Side-chain replacements in an antibody Fv against flagellar protein FliT

The target was the flagellar protein FliT from a Gammaproteobacteria bacterium.

Target sequence: MSSDRTRQLVEIIGLSKDMLTKARDHEWQRVAELEVARKTLVMRCFQLPTEEQDVAEVAAAIKEILRLNHDVSEIGRQHQDALVKEIRTGNIGRTASAAYLNCAP

Starting Fv, with the heavy chain (HC) and light chain (LC) each numbered sequentially: VH: EVQLVESGGGLMRPGGSLKLSCAASGFTFSDYWMSWVRQTPEKRLEWVAYIYKGGSSTYYADTEKGRFTISRDNAKNTLYLQLSSLKIEDTAMYYCVRGKPGSTILAYWGQGTSVTVSS VL: DIKMTQSPSSMYASLGERVTFTCKASQDITVAVSWFQQRPGKSPKTLIYRAFNLHDGVPSRFSGSGSGQDYSLTISSLEYEDMGVYFCLQYSREPLTFGGGTKLELK

Predicted complex (target, then binder):
Amino acid sequence: MSSDRTRQLVEIIGLSKDMLTKARDHEWQRVAELEVARKTLVMRCFQLPTEEQDVAEVAAAIKEILRLNHDVSEIGRQHQDALVKEIRTGNIGRTASAAYLNCAP
Amino acid sequence: EVQLVESGGGLMRPGGSLKLSCAASGFTFSDYWMSWVRQTPEKRLEWVAYIYKGGSSTYYADTEKGRFTISRDNAKNTLYLQLSSLKIEDTAMYYCVRGKPGSTILAYWGQGTSVTVSS
Amino acid sequence: DIKMTQSPSSMYASLGERVTFTCKASQDITVAVSWFQQRPGKSPKTLIYRAFNLHDGVPSRFSGSGSGQDYSLTISSLEYEDMGVYFCLQYSREPLTFGGGTKLELK
């Protein structure tokens, strides 16, 4: 593999691992910033076609990146579900409070 | 404990050659990317070279223009820098630097070895 | 080559003060920035990598921030052992390039 691509793949995986760590810590603004940086590096890394000798290493790196993306997305889905549940509980409380106030003479 | 001990520095004339060594201990040397970084008398830091953990890939700063060769001997836990065609501007403290695990990110620094090039 | 510009070149601060170092890259470095501390007479020591992450053993009073071309290192409450020179490094593109450093002195 060309030395540039090896270093770039290492950094792309490093960014992906950082995104997972930040997602676990609920630092979602940081996850978004890391994702932007990773997108730029991925575009740079794959500007040129993958040489046949590099296909296996590139495929392994892509597999690892996709696995990390899935983990980040799952944490995000779980956080979203928790927020929706909190909103619904709060909405029920407001609806009950409004009904109570409307019935009070 | 990570330890990096550089040696082989000295006083040289322009055009000379010198081989720097870095003895590594306290970690599995063959698992890490290694780098050389130098600090000039003006205290500027300059990256010199990287080498991949297996030794198969090397990267160099353009300013050395093929005069320097980074290498490693994983059986001896030693990193090397061969300096050739030395110039006065190569005068610096040369540091051996270990990367973070699985990464090219500079993490642990040695004490340095001094190279002085003067006529 | 990517130029890294550190400012200010020198600063004075009191113990307990919040101190911020800045580093500007000549192009987008995609958070590929590290910060180093060099105490008088010592080798550089890694503080921060990938813009935000503390290196092992670095006190939590240190933090990093930034994106694109603009990055900062902050000491939340200055301690006397923090005196020294602070360098940034980009590793987005070869050649890897350091900033010129910012010297921190106590008042």

Every structure here was computed, and every effect on binding was judged from how a prediction model rated the interface, with nothing measured.

The first mutant changed LC Thr30 to Asp. The threonine, in CDR-L1, rested against Ala37 and Thr40 of FliT. The mutant scored far below the starting design, which remained the parent. The model could not place it on the target with confidence, so there were no new contacts to read. A carboxylate is costly to strip of water, and neither of those target residues offered a positive charge in return, which may explain the result.

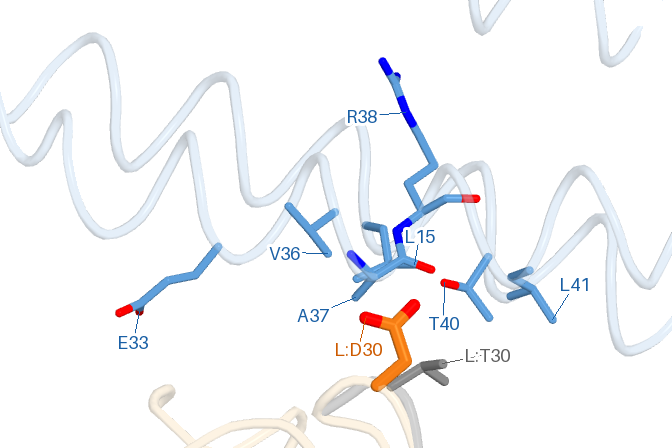
LC Thr30 to Asp, overlaid on the parent's pose, with the old side chain in gray, the new one in orange and target residues, including Ala37, Thr40 and Leu41, in blue. Only one of the repeated predictions is pictured each time, with dashes for its possible hydrogen bonds; the description keeps to bonds found in a majority of the models.

LC Phe52 to Ser altered a CDR-L2 residue whose ring lay against target Arg30 and Leu34. Predicted affinity decreased sharply, and no reliable binding mode emerged. Serine is small and polar, and it probably could not cover the nonpolar surface offered by a leucine and the aliphatic stem of an arginine.

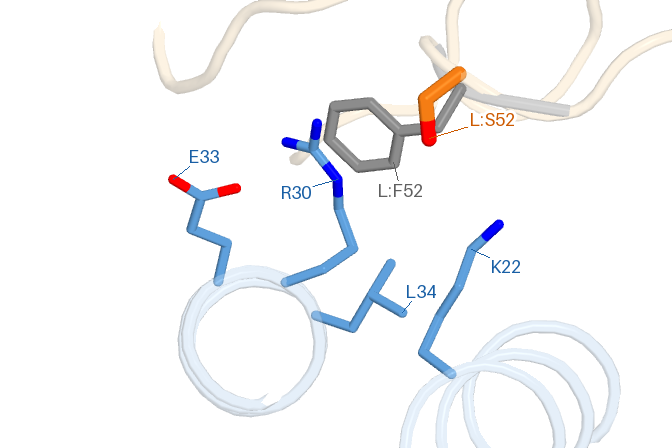
LC Phe52 to Ser, overlaid on the parent's pose beside target Lys22, Arg30, Glu33 and Leu34.

Next door, LC Asn53 to Gln lengthened a side chain that hydrogen bonded to Asp18 and Lys22 of FliT. The result was a large predicted loss, with the Fv's placement left uncertain. Glutamine keeps the amide but carries it one methylene farther out, so the position seemed to depend on the exact reach of its polar group.

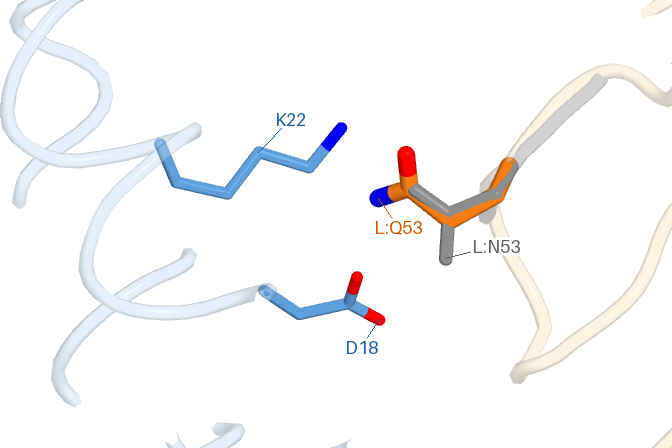
LC Asn53 to Gln, superimposed on the parent's pose with target Asp18 and Lys22.

LC Phe52 to Leu put a branched aliphatic group in place of the ring that touched target Arg30 and Leu34. The modelled interaction got much weaker, and the complex was too uncertain to interpret. Taken with the serine mutant, this suggested that hydrophobic character alone was insufficient and that the site favored the size or flat face of the ring.

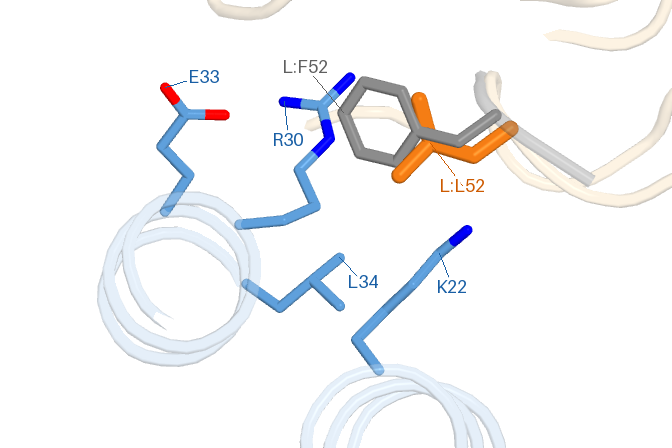
LC Phe52 to Leu, shown with target Lys22, Arg30, Glu33 and Leu34.

In the parent, LC Arg50 formed salt bridges with target Glu11 and Asp18 and lay along Gly14, Leu15 and Asp18 of the same helix. The mutant LC Arg50 to Thr scored far below the parent and gave no dependable complex. A short, neutral threonine could neither span that stretch of helix nor pair with its acids, so the replacement probably removed charge complementarity and packing together.

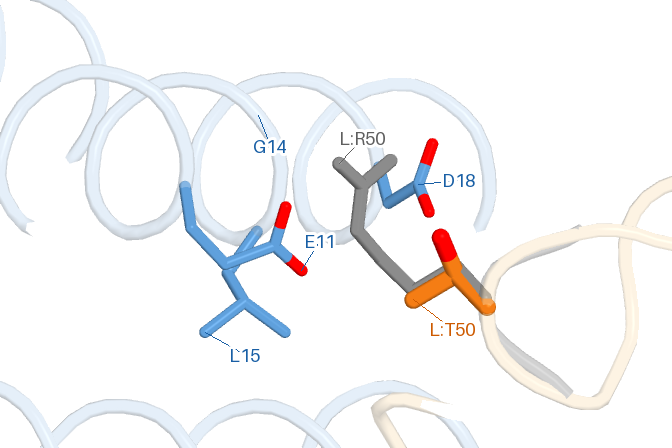
LC Arg50 to Thr, overlaid on the parent's pose with target Glu11, Gly14, Leu15 and Asp18.

HC Ile105 to Arg introduced a positive charge in CDR-H3, where the isoleucine only grazed target Glu11. Predicted affinity decreased greatly, and the model did not settle on a trustworthy arrangement. So slight an original contact did not explain the result. One possibility was that a long cation crowded a region where LC Arg50 already paired with that glutamate; another was that the isoleucine supported its own loop.

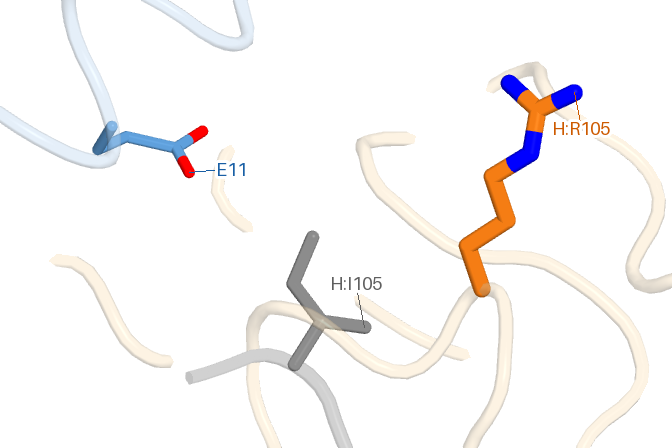
HC Ile105 to Arg, superimposed on the parent's pose near target Glu11.

LC Asn53 to Tyr exchanged the small amide that bonded to target Asp18 and Lys22 for a phenol ring. This brought a large predicted loss, with no credible docking geometry. Tyrosine can hydrogen bond, but its hydroxyl sits far beyond the reach of asparagine, so it probably could not serve the same partners.

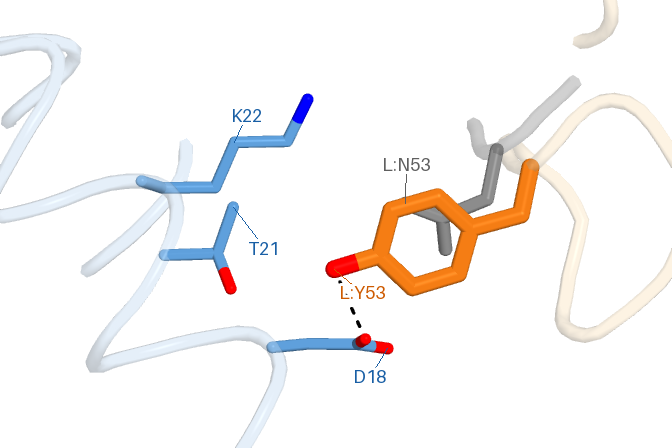
LC Asn53 to Tyr, shown with target Asp18, Thr21 and Lys22.

LC Val31 to Leu extended a CDR-L1 side chain that touched Ala37 of FliT. The mutant scored above the parent and became the new parent. The leucine kept that contact and also reached target Leu34, while LC Phe52 gained packing against target Lys22. The longer side chain probably filled space over a nonpolar part of the helix that valine had left uncovered.

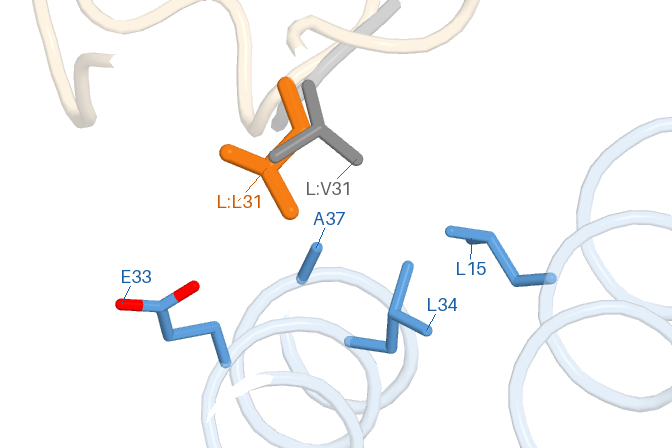
LC Val31 to Leu, shown with target Leu15, Glu33, Leu34 and Ala37.

With LC Leu31 carried forward, LC Tyr91 to Arg changed a CDR-L3 residue that made a backbone hydrogen bond with target Arg7. The modelled interaction got far weaker, and the Fv could not be positioned reliably. A backbone bond need not depend on the side chain, so that contact alone did not account for the loss. The ring may have supported the loop, or the new charge may have repelled target Arg7.

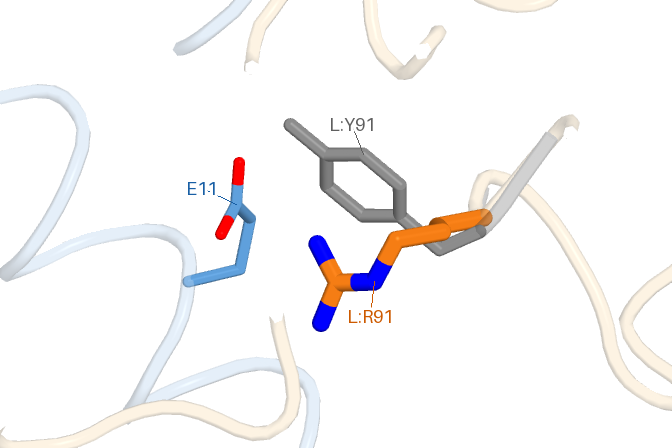
LC Tyr91 to Arg, overlaid on the parent's pose near target Glu11.

HC Gly102 to Pro affected a CDR-H3 residue in only glancing contact with target Val10. It scored far below the parent, leaving no interpretable interface. The contacts offered little explanation. Glycine can adopt backbone angles that proline cannot, so a change in loop shape was a plausible cause.

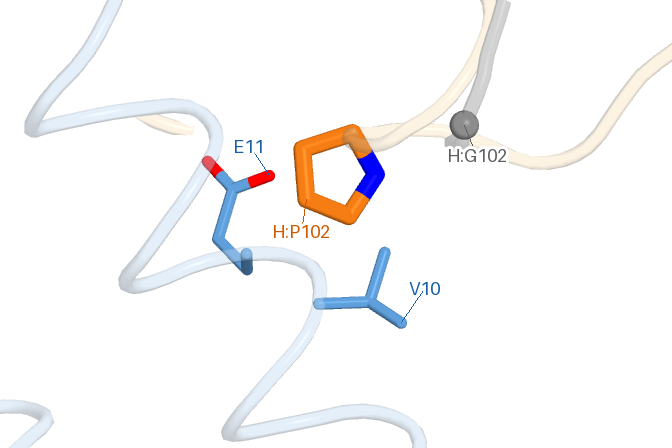
HC Gly102 to Pro, superimposed on the parent's pose with target Val10 and Glu11.

LC Glu94 to Gln neutralized a residue with mixed surroundings: it packed against target Arg7 and formed a salt bridge with it, but also sat near the like charge of target Asp4. Predicted affinity decreased steeply, and the binding geometry became uncertain. Because glutamine is nearly the same size, the negative charge seemed to be worth more in this parent than any relief from repulsion.

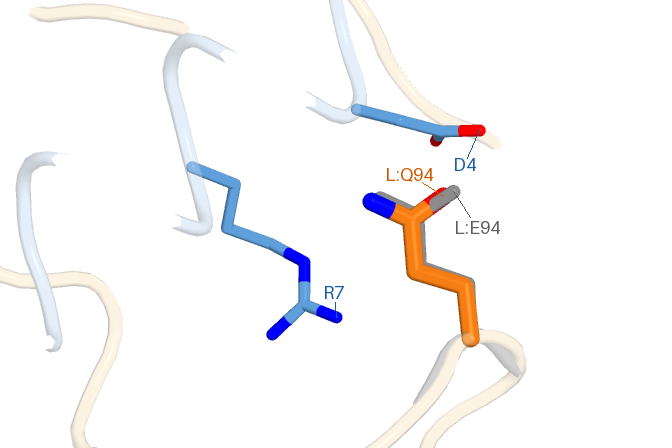
LC Glu94 to Gln, overlaid on the parent's pose with target Asp4 and Arg7.

LC Arg93 to Phe replaced a CDR-L3 side chain that lay against target Arg44, with their positive charges close together. The outcome was a predicted gain, and this mutant became the parent. The phenylalanine still packed against target Arg44. Elsewhere, HC Trp33 gained contact with target Val10, HC Tyr52 met target Thr6, and LC Asp28 made a backbone hydrogen bond with target Arg44, while LC Ser92 lost its backbone bond to that residue. The likely benefit was that the ring removed repulsion while offering a face well suited to an arginine, though the shifts elsewhere may have contributed.

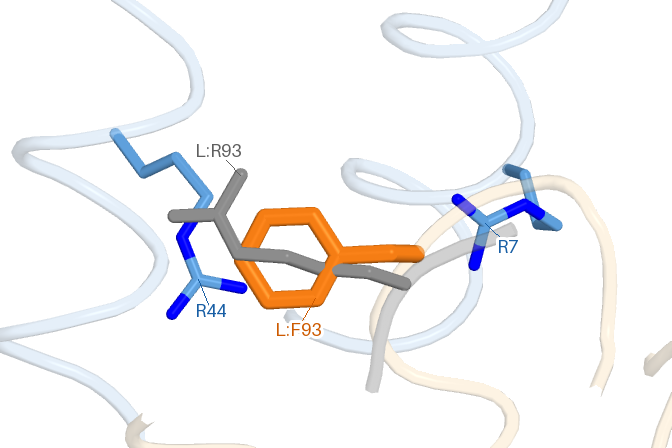
LC Arg93 to Phe, shown with target Arg7 and Arg44.

On the parent now carrying LC Leu31 and LC Phe93, HC Tyr52 to Phe removed the hydroxyl from a CDR-H2 ring that touched target Thr6. Predicted affinity was essentially unchanged, and the replacement was not kept. The phenylalanine contacted target Ser3 as well as Thr6, while LC Arg50 lost its packing with target Leu34 and LC Tyr91 its packing with target Glu11. The hydroxyl appeared to contribute little.

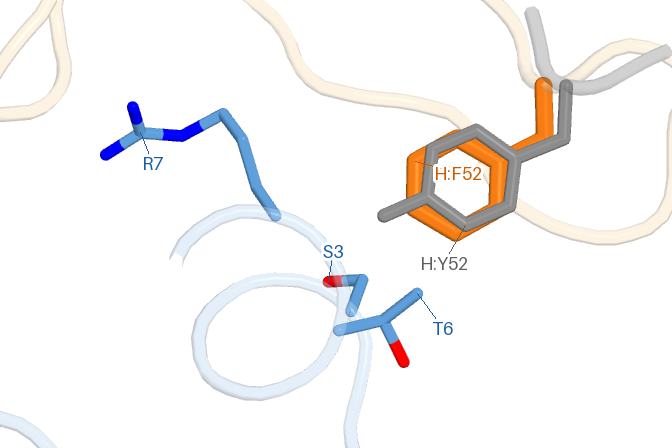
HC Tyr52 to Phe, shown with target Ser3, Thr6 and Arg7.

LC Asn53 to Ser shortened the side chain that linked target Asp18 and Lys22 through hydrogen bonds. The modelled interaction got much weaker. Serine kept the bond to the aspartate but lost the one to the lysine, and LC Thr30 came away from target Ala37. This suggested that the position needed to engage both charged residues, and that serine was too short to do so.

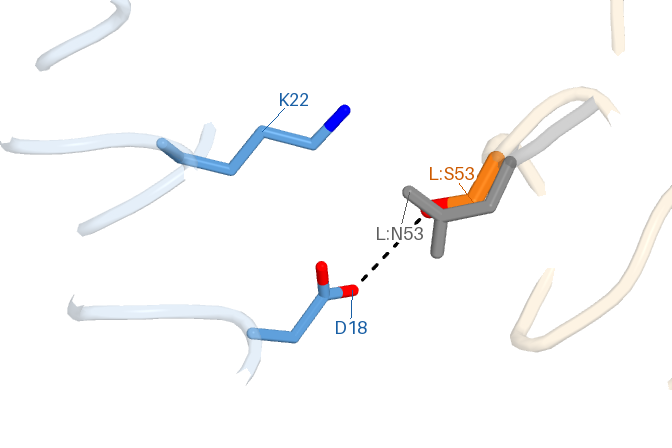
LC Asn53 to Ser, shown with target Asp18 and Lys22.

LC Asn53 to His offered an imidazole in place of the amide bonded to the same target pair, Asp18 and Lys22. The mutant scored far below the parent. Histidine leaned against the aspartate but hydrogen bonded to neither partner. As with glutamine, tyrosine and serine, having polar atoms was apparently not enough unless they sat where asparagine put them.

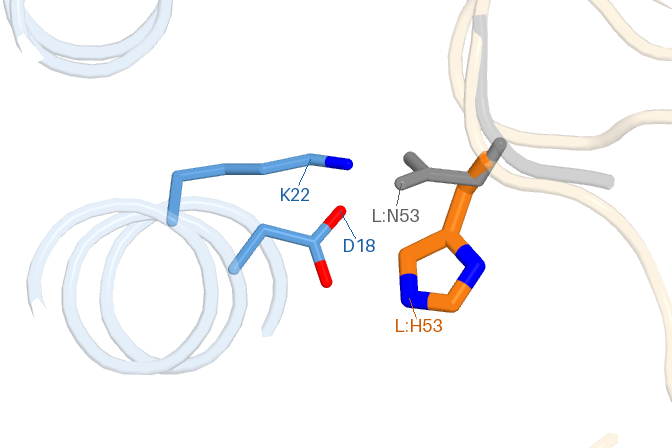
LC Asn53 to His, shown with target Asp18 and Lys22.

LC Asp28 to Tyr placed a bulky, neutral ring at a CDR-L1 position that made a backbone hydrogen bond with target Arg44. A large predicted loss followed, and the model found no convincing placement. The backbone contact did not explain this by itself. The aspartate's charge may have complemented the arginine, or the ring may have disturbed the loop.

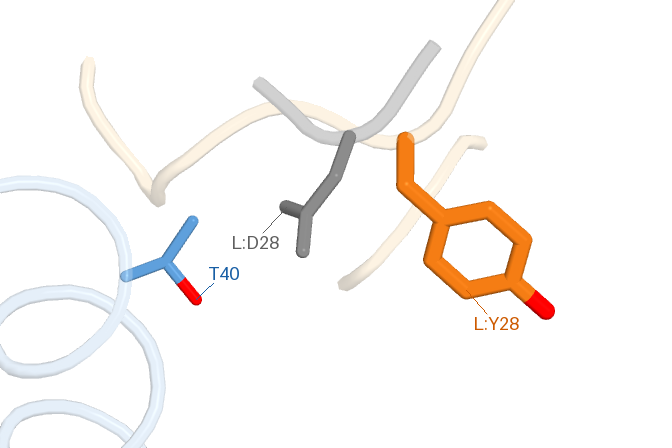
LC Asp28 to Tyr, shown with target Thr40.

LC Thr30 to Ala trimmed the side chain that rested on target Ala37 and Thr40. It scored about level with the parent and was not carried forward. Alanine kept those contacts and also touched target Leu41. The threonine hydroxyl therefore seemed dispensable, and the earlier loss with aspartate more likely came from adding a carboxylate than from removing threonine.

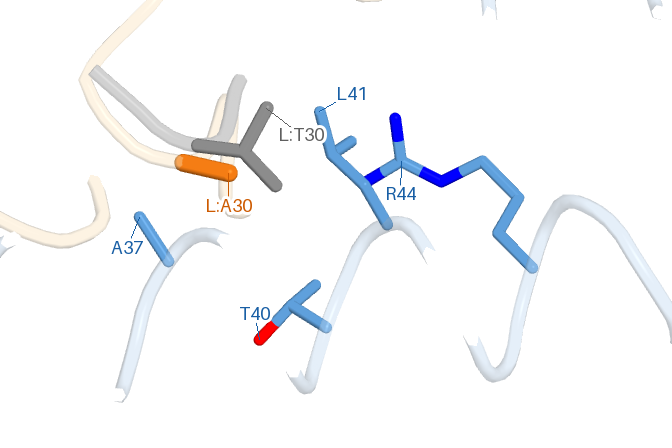
LC Thr30 to Ala, shown with target Ala37, Thr40, Leu41 and Arg44.

The best design overall combined LC Val31 to Leu with LC Arg93 to Phe and left the heavy chain unchanged. It scored far above the starting design, although its interface was predicted with only moderate confidence.

Final sequence: VH: EVQLVESGGGLMRPGGSLKLSCAASGFTFSDYWMSWVRQTPEKRLEWVAYIYKGGSSTYYADTEKGRFTISRDNAKNTLYLQLSSLKIEDTAMYYCVRGKPGSTILAYWGQGTSVTVSS VL: DIKMTQSPSSMYASLGERVTFTCKASQDITLAVSWFQQRPGKSPKTLIYRAFNLHDGVPSRFSGSGSGQDYSLTISSLEYEDMGVYFCLQYSFEPLTFGGGTKLELK

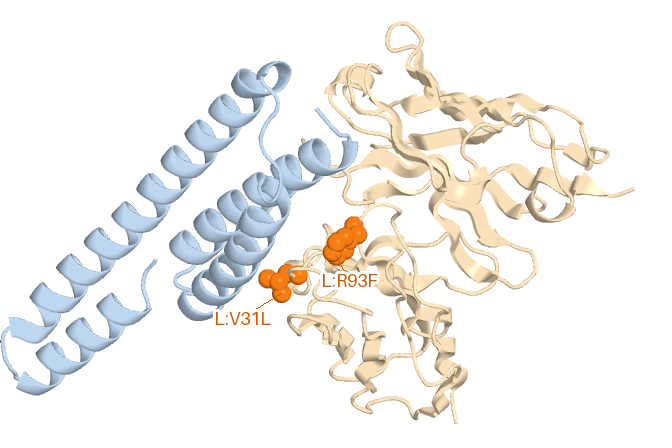
The whole final complex, with FliT in pale blue, the Fv in pale orange and the side chains of LC Leu31 and LC Phe93 as orange spheres.

The predictions favored a binder that met this helical surface of FliT mainly through its light chain. In CDR-L2, they favored the long cation of LC Arg50 across target Glu11 and Asp18, the aromatic ring of LC Phe52 on target Arg30 and Leu34, and the short amide of LC Asn53 at target Asp18 and Lys22. In CDR-L1, they preferred leucine at LC 31 over target Leu34 and Ala37, a small uncharged residue at LC 30, and aspartate over tyrosine at LC 28. In CDR-L3, they favored phenylalanine at LC 93 against target Arg44, tyrosine at LC 91, and an acid at LC 94 near target Arg7, although the final model showed LC Glu94 packing there and hydrogen bonding to target Ser3 without the earlier salt bridge. LC Tyr91 and LC Ser92 also held target Arg7 through backbone hydrogen bonds. HC Trp33, HC Tyr50, HC Tyr52 and HC Tyr59 supplied aromatic packing along target Ser3, Thr6, Arg7 and Val10, with phenylalanine serving about equally at HC 52.

The predictions disfavored a positive charge facing target Arg44, an acid at LC 30, smaller side chains at LC 50 or LC 52, and every alternative tried at LC 53. They also disfavored arginine at LC 91 or HC 105 and proline at HC 102, even though those CDR-H3 positions made little direct contact with the target.